# Editing a nanobody against a Bacteroidota nucleotidyltransferase

The target is a nucleotidyltransferase from Bacteroidota, possibly one domain of it: MELVERNRDQLIELCVNHKVGQLYIFGSALTNQFNESSDMDFLVQFGRIDLLEYFDNYMDFKEQLETLFGRSVDLIENQAIKNPIFRRVIDREKQLIYERKSA

The starting nanobody, numbered sequentially along its chain, is: QVQLQESGGGLVQAGGSLRLSCAGSGRLDNDYMIAWFRQAPGKEREFVSSILLKFDASVYRDSVKGRFTIARDNAANAVYLQMNSLKPEDTAVYYCAAGDLKTNKRYWGQGTQVTVSS

A model of the two together, with the target as the first chain:
Amino acid sequence: MELVERNRDQLIELCVNHKVGQLYIFGSALTNQFNESSDMDFLVQFGRIDLLEYFDNYMDFKEQLETLFGRSVDLIENQAIKNPIFRRVIDREKQLIYERKSA
Amino acid sequence: QVQLQESGGGLVQAGGSLRLSCAGSGRLDNDYMIAWFRQAPGKEREFVSSILLKFDASVYRDSVKGRFTIARDNAANAVYLQMNSLKPEDTAVYYCAAGDLKTNKRYWGQGTQVTVSS
Repeated sequence: MELVERNRDQLIELCVNHKVGQLYIFGSALTNQFNESSDMDFLVQFGRIDLLEYFDNYMDFKEQLETLFGRSVDLIENQAIKNPIFRRVIDREKQLIYERKSA
Repeated sequence: QVQLQESGGGLVQAGGSLRLSCAGSGRLDNDYMIAWFRQAPGKEREFVSSILLKFDASVYRDSVKGRFTIARDNAANAVYLQMNSLKPEDTAVYYCAAGDLKTNKRYWGQGTQVTVSS
């Protein structure tokens, strides 16, 4: 979580530019096992996005998160999770780090 | 580095089914996002469906939800798009795309024609 807070302003800018509605972090980044070689795991809910741009938007957002945090990122769209056990684990462990303000 | 080849297109009557396949010349491992796009004559290319292979996580455009299914073919180095309840507005050239999530490089197939007659 310290890595997220150190980069908060840039993270917000990336989320706005990529039509993110909510962004969550989960996995090892929330544990004392997190280190310099650890991946970061994100769950994303995109807001309104033109489906013509979805593929490129997803790819670019993932790449820019990797650049921002200097490490590999797993980025999973919230509605795409089909496995109910995986859904339950993520929903228990996840922490909200960005939410689009309404106004 | 990866060459994609679509197959399974053809002519079908409205209400029918087709299965498209996207095969890679190299390994389509868990570091890929695979997507299907389509383009009708005189229209812009549009997203149909995608799958993140690592997580078996799939997304669909609203107009095909419940009719189309994207999935990995575990027996082949391929991803398929099962298209049921086909409508004339589904007529298009369907393209497979792959995004290498490690390198951010993108690859496109040549496309396969799907024609749905009324």

All the structures and changes in binding we discuss are computed predictions, not measurements.

1. We begin with F55V in CDR2, where the binder's Phe55 rests against target Asp74, Ile76 and Phe86. The mutant ranks far worse, so the starting design remains the current lead. No reliable complex emerges, but valine is plausibly too short to reach across this patch.

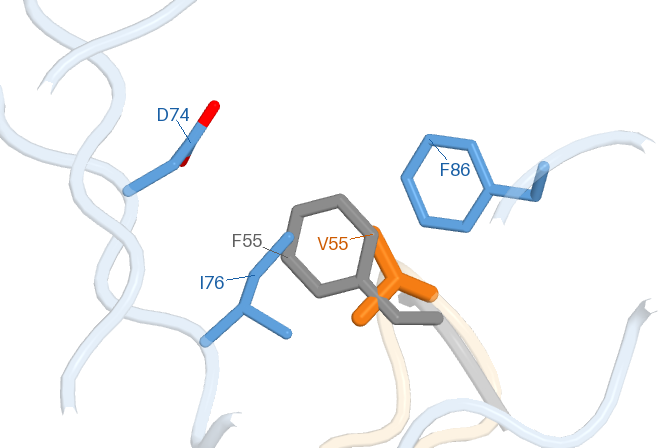
F55V, with the old side chain in gray, the new one in orange, and target Asp74, Ile76 and Phe86 in blue. These views use one predicted model apiece and draw its polar contacts as dashes; only those that persist from model to model count as bonds in the text.

2. Next come D100M and N104R in CDR3. Binder Asp100 grazes target Met59, while Asn104 lies against target Glu63 and hydrogen-bonds to it. The pair is strongly disfavored by the calculation and is dropped. Arginine near a glutamate sounds attractive, but without a dependable pose we cannot tell which edit does the damage.

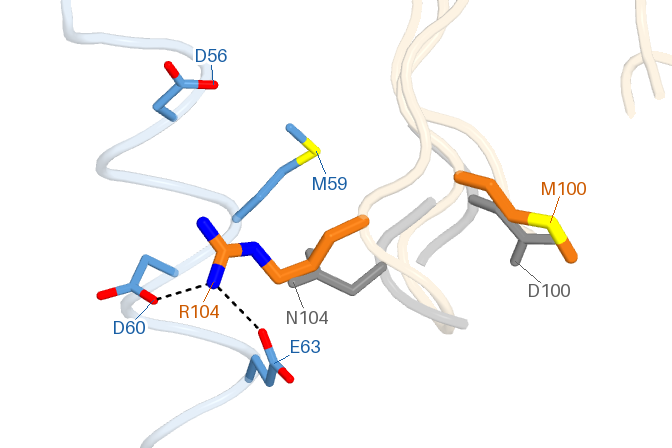
D100M and N104R beside target Asp56, Met59, Asp60 and Glu63.

3. D56S changes a CDR2 aspartate that only brushes target Ala80 and Lys82. The mutant ranks about the same and is not kept. Serine makes no lasting contact, and the aspartate probably contributes little in this design.

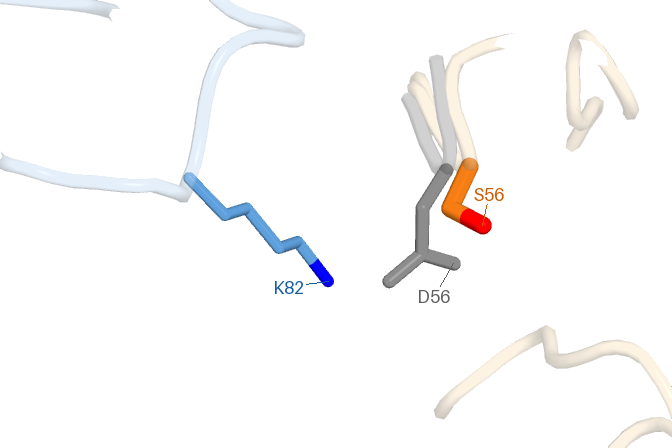
D56S near target Lys82.

4. N104H replaces the CDR3 asparagine that hydrogen-bonds to target Glu63. This mutant is expected to be a stronger binder and becomes the current lead. His104 still lies against Glu63, but its hydrogen bond goes to target Glu66. The ring probably suits this acidic stretch of helix because it can cover one glutamate while bonding to another a turn away.

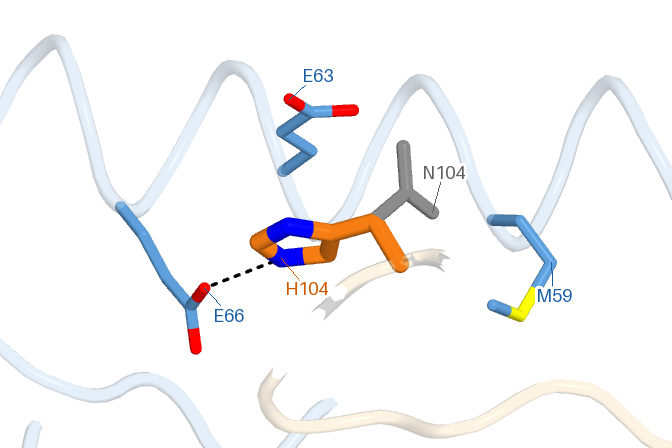
N104H with target Met59, Glu63 and Glu66.

5. Now we combine A35V in CDR1 with F55R. Binder Ala35 touches the target's Phe55, while the binder's own Phe55 meets target Asp74, Ile76 and Phe86. The mutant ranks worse and is set aside. Val35 keeps its contact, Arg55 forms a salt bridge with Asp74 while touching Ile76 and Phe86, and binder Ser50 gains a hydrogen bond to target Tyr54. These contacts do not explain the decline.

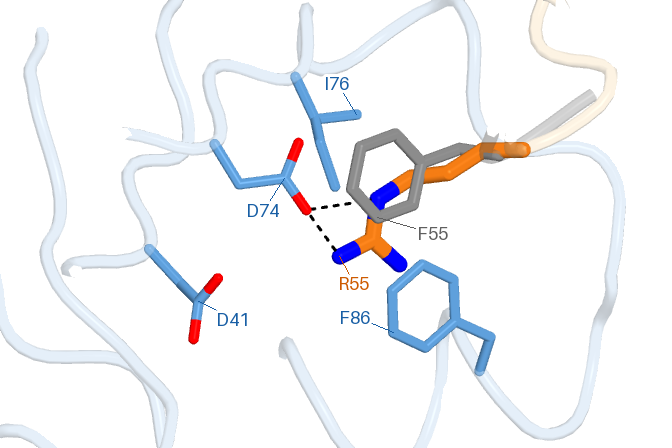
F55R among target Asp41, Asp74, Ile76 and Phe86.

6. L52P and L101P alter two loops. In CDR2, Leu52 leans on target Tyr58; in CDR3, Leu101 contacts target Met59 and Lys62, with a backbone hydrogen bond to the latter. The mutant is expected to be a much weaker binder and is discarded. It cannot be placed with confidence, perhaps because proline, which restricts the backbone and lacks an amide hydrogen, distorts one or both loops.

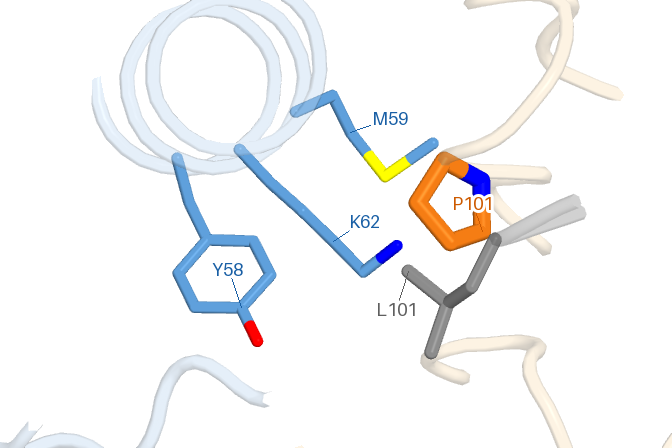
L101P, laid onto the earlier design's pose, with target Tyr58, Met59 and Lys62.

7. K105R swaps a CDR3 lysine that has no steady partner on the target. The ranking is essentially unchanged, and the current lead stays. Arginine only skims target Met59, so this looks like an exchange of like charges at the edge of the interface.

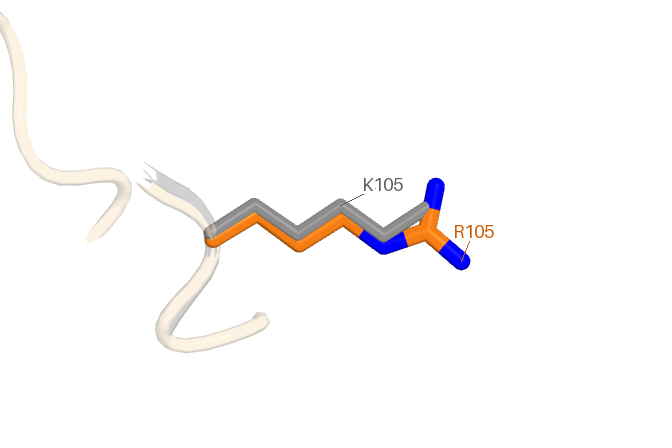
K105R, with no target residue close enough to be drawn.

8. L101I and R106Y both fall in CDR3. Leu101 touches target Met59 and Lys62, while Arg106 lies across target Phe55 and Met59 and forms a salt bridge with target Asp56. The mutant ranks far worse and is dropped. Ile101 preserves the leucine's contacts, and Tyr106 keeps the packing but loses the salt bridge. CDR2 also loses contacts with target Tyr58, Ala80 and Phe86. The missing charge is a reasonable suspect, though this pair does not isolate it.

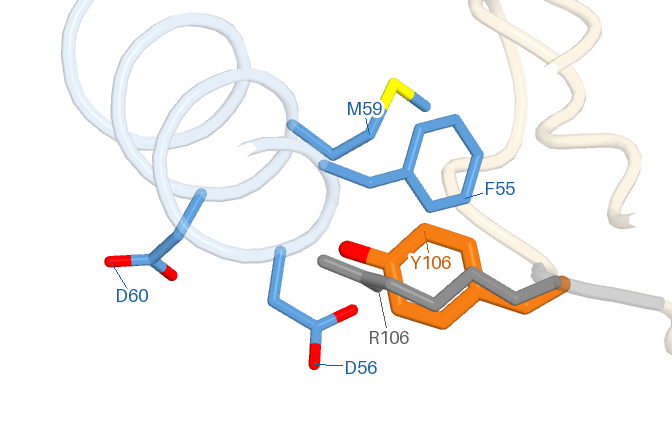
R106Y with target Phe55, Asp56, Met59 and Asp60.

9. With S58A we return to CDR2, where Ser58 hydrogen-bonds to target Lys82 and, backbone to backbone, to target Ala80. The calculation has no real preference, so serine stays. Alanine retains only the backbone bond, suggesting that the bond to Lys82 adds little.

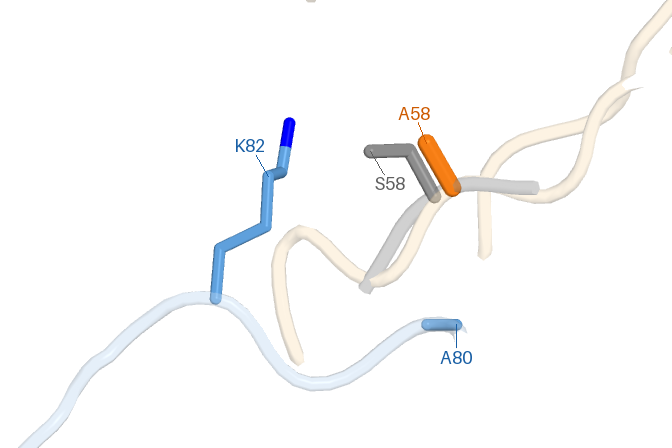
S58A beside target Ala80 and Lys82.

10. Consider L52I with F55H. Binder Leu52 contacts target Tyr58, and binder Phe55 covers target Asp74, Ile76 and Phe86. The pair is favored by the calculation and becomes the current lead. Ile52 stays on Tyr58, while His55 touches Ile76 and hydrogen-bonds to Asp74. Binder Val59 shifts from target Glu77 to Tyr54, and binder Leu101 picks up target Tyr58. Histidine may suit a strand bearing both acidic and hydrophobic side chains, but we cannot credit either edit alone.

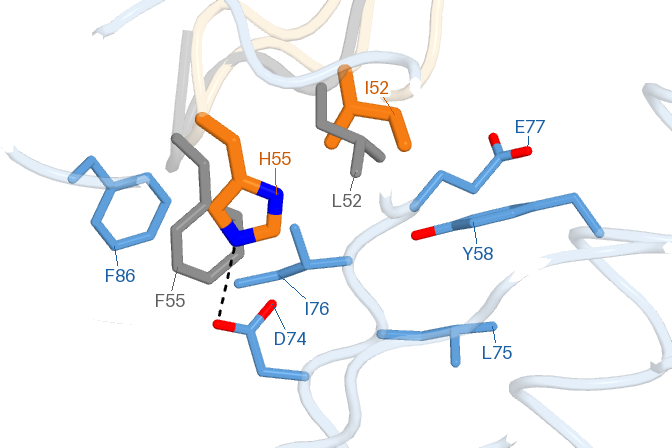
L52I and F55H with target Tyr58, Asp74, Ile76 and Phe86.

11. T103N arrives together with K105R in CDR3. Thr103 has no persistent target contact, and Lys105 now just brushes target Met59. The mutant ranks better, and both edits join the current lead. Asn103 finds no steady partner and Arg105 only grazes Met59, so the contacts offer no explanation. Since K105R alone made little difference in an earlier design, the gain may come from Asn103 or from the combination.

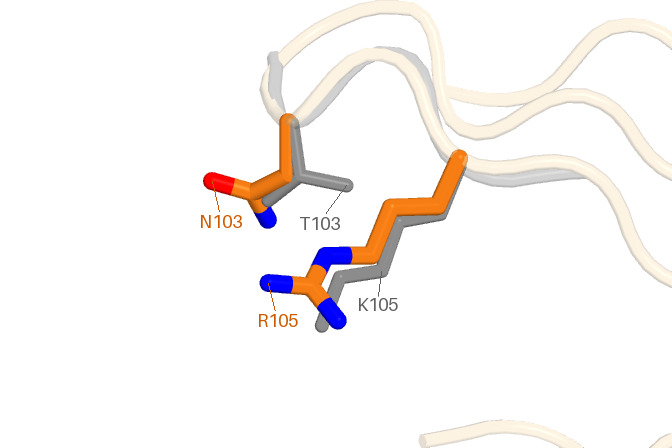
T103N and K105R, with no target residue near enough to be drawn.

12. Next are D56W in CDR2 and G99V in CDR3. In the current lead, binder Asp56 holds target Lys82 through a salt bridge and a backbone hydrogen bond, and Gly99 lightly touches target Phe55 and Met59. The calculation strongly disfavors the mutant, and we leave it behind. There is no trustworthy pose to inspect. Tryptophan cannot supply the salt bridge, and valine may not fit where glycine does; either could matter.

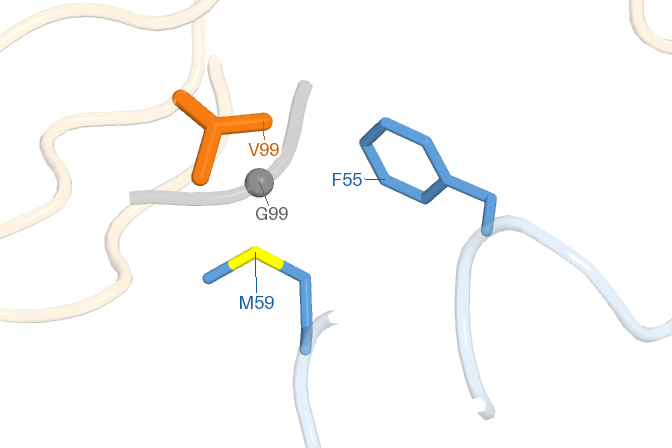
G99V near target Phe55 and Met59.

13. M33L in CDR1 is paired with D100M. Binder Met33 nestles against target Tyr54, Phe55 and Tyr58, while Asp100 scarcely reaches target Met59. This mutant is expected to be a far weaker binder and is not kept. Leu33 trades Tyr54 for Met59, and Met100 remains peripheral. Elsewhere some contacts form and others vanish, including the backbone bond to target Lys82. Flexible methionine may fit the aromatic cluster better than branched leucine, but D100M, also present in mutant 2, could equally be responsible.

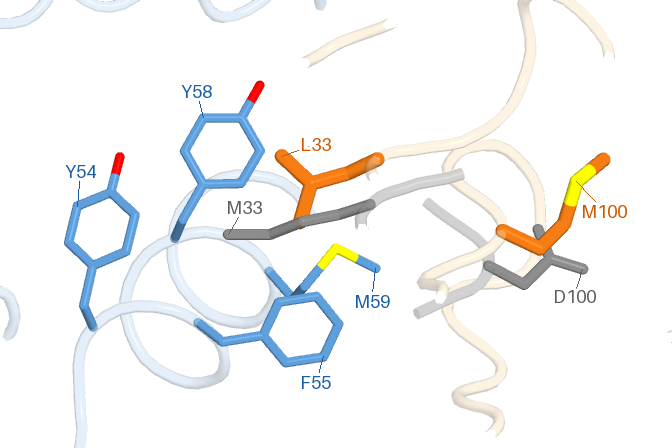
M33L and D100M with target Tyr54, Phe55, Tyr58 and Met59.

14. A98M and L101V take us back to CDR3. Ala98 makes slight contact with target Phe55, while Leu101 spans target Tyr58, Met59 and Lys62. The mutant ranks far worse, so the current lead stands. No convincing complex is predicted. Methionine might crowd the loop, or valine might fall short of the surface that leucine covers.

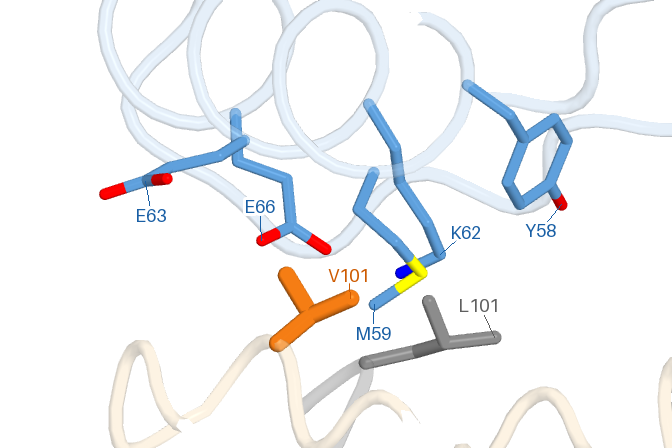
L101V with target Tyr58, Met59, Lys62, Glu63 and Glu66.

15. R106L replaces the binder arginine that rests on target Phe55 and Met59 and now forms salt bridges with both target Asp56 and Asp60. The edit is heavily disfavored by the calculation, and arginine stays. Leucine retains both hydrophobic contacts but neither salt bridge, which points to charge pairing as the important loss.

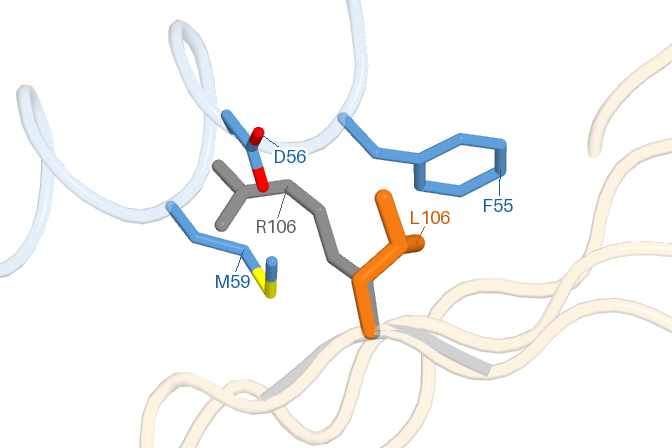
R106L, with the old binder laid onto the new pose, beside target Phe55, Asp56 and Met59.

16. K54R edits the CDR2 lysine that forms a salt bridge with target Asp74. The mutant ranks about level with the current lead and is not adopted. Arginine hardly reaches Asp74, so this salt bridge appears to matter little, perhaps because binder His55 already engages that aspartate in the current lead.

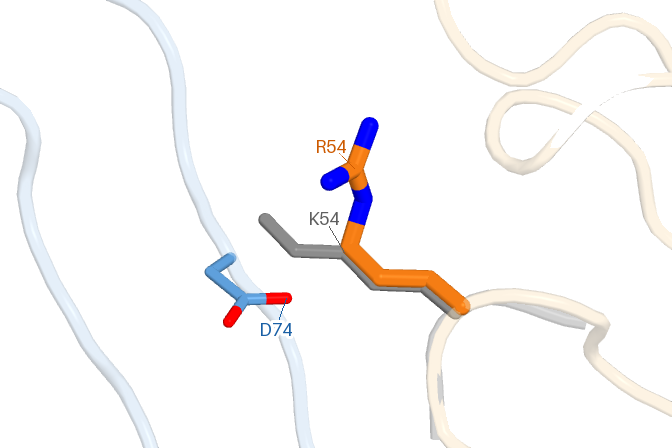
K54R beside target Asp74.

17. R106H again changes the arginine that contacts target Phe55, Asp56, Met59 and Asp60. The mutant is expected to be a much weaker binder and is discarded. His106 hydrogen-bonds to target Asp56 and touches Met59, but forms no salt bridge. Shorter and mostly uncharged, histidine probably cannot serve two aspartates as arginine does.

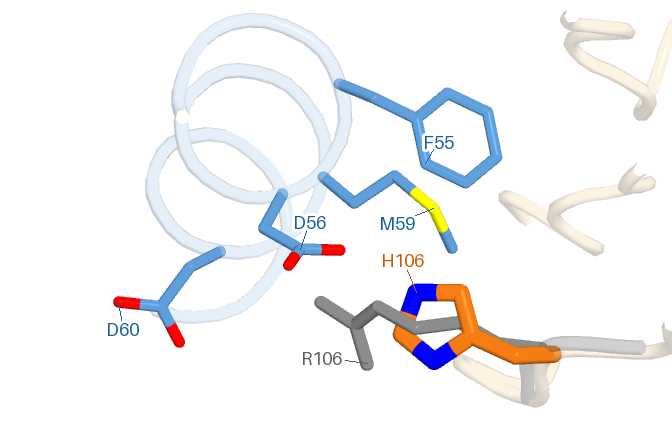
R106H with target Phe55, Asp56, Met59 and Asp60.

18. I52L and H55F restore two starting residues in CDR2. Ile52 sits on target Tyr58, and His55 hydrogen-bonds to target Asp74 while touching Ile76. The mutant ranks far worse and is dropped. Leucine keeps the Tyr58 contact, and phenylalanine meets Asp74 and Ile76 without the hydrogen bond. Binder Val59 returns from target Tyr54 to Glu77, while a contact with target Leu52 and the backbone bond to target Lys82 disappear. This mirrors mutant 10 and supports the Ile52 and His55 pair, again without separating the two.

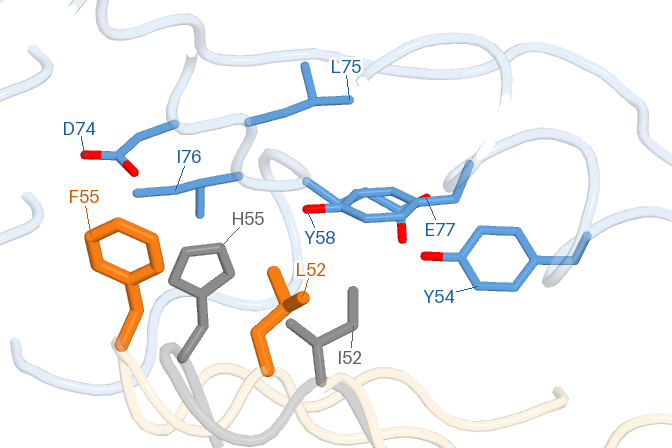
I52L and H55F with target Tyr54, Tyr58, Asp74, Ile76 and Glu77.

The best design carries L52I, F55H, T103N, N104H and K105R. It ranks far better than the start, and its interface is predicted with confidence.

Its sequence is: QVQLQESGGGLVQAGGSLRLSCAGSGRLDNDYMIAWFRQAPGKEREFVSSIILKHDASVYRDSVKGRFTIARDNAANAVYLQMNSLKPEDTAVYYCAAGDLKNHRRYWGQGTQVTVSS

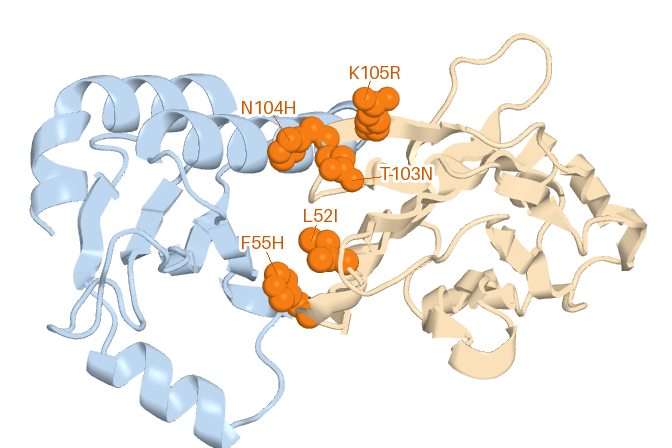
The whole final complex, with the target in pale blue, the binder in pale orange, and side chains that differ from the start as orange spheres.

So what does this target want? The predictions favor hydrophobic cover for its helical surface at Leu51, Leu52, Tyr54, Phe55, Tyr58 and Met59. The binder supplies this through Met33, Ala35, Phe37, Phe47, Ile52, Val59, Ala97 and Leu101, although none of these is tested alone.

Around that core, the predictions favor side chains that both pack against the target and engage its acidic residues. The clearest case is binder Arg106, long and positive, facing target Asp56 and Asp60. Binder His104 offers a polar ring to target Glu63 and Glu66, and His55, in company with Ile52, does likewise at target Asp74 and Ile76. Binder Asn103 and Arg105 are favored together for reasons the contacts leave open, while positions 54 and 58 tolerate the conservative edits tried.

The calculation argues against removing the binder's charge at 106 or shrinking its residue 55 to valine. With less certainty, because the edits come in pairs, it also disfavors prolines in the contact loops, bulkier residues at 98 to 100, and replacements for Met33 or Leu101.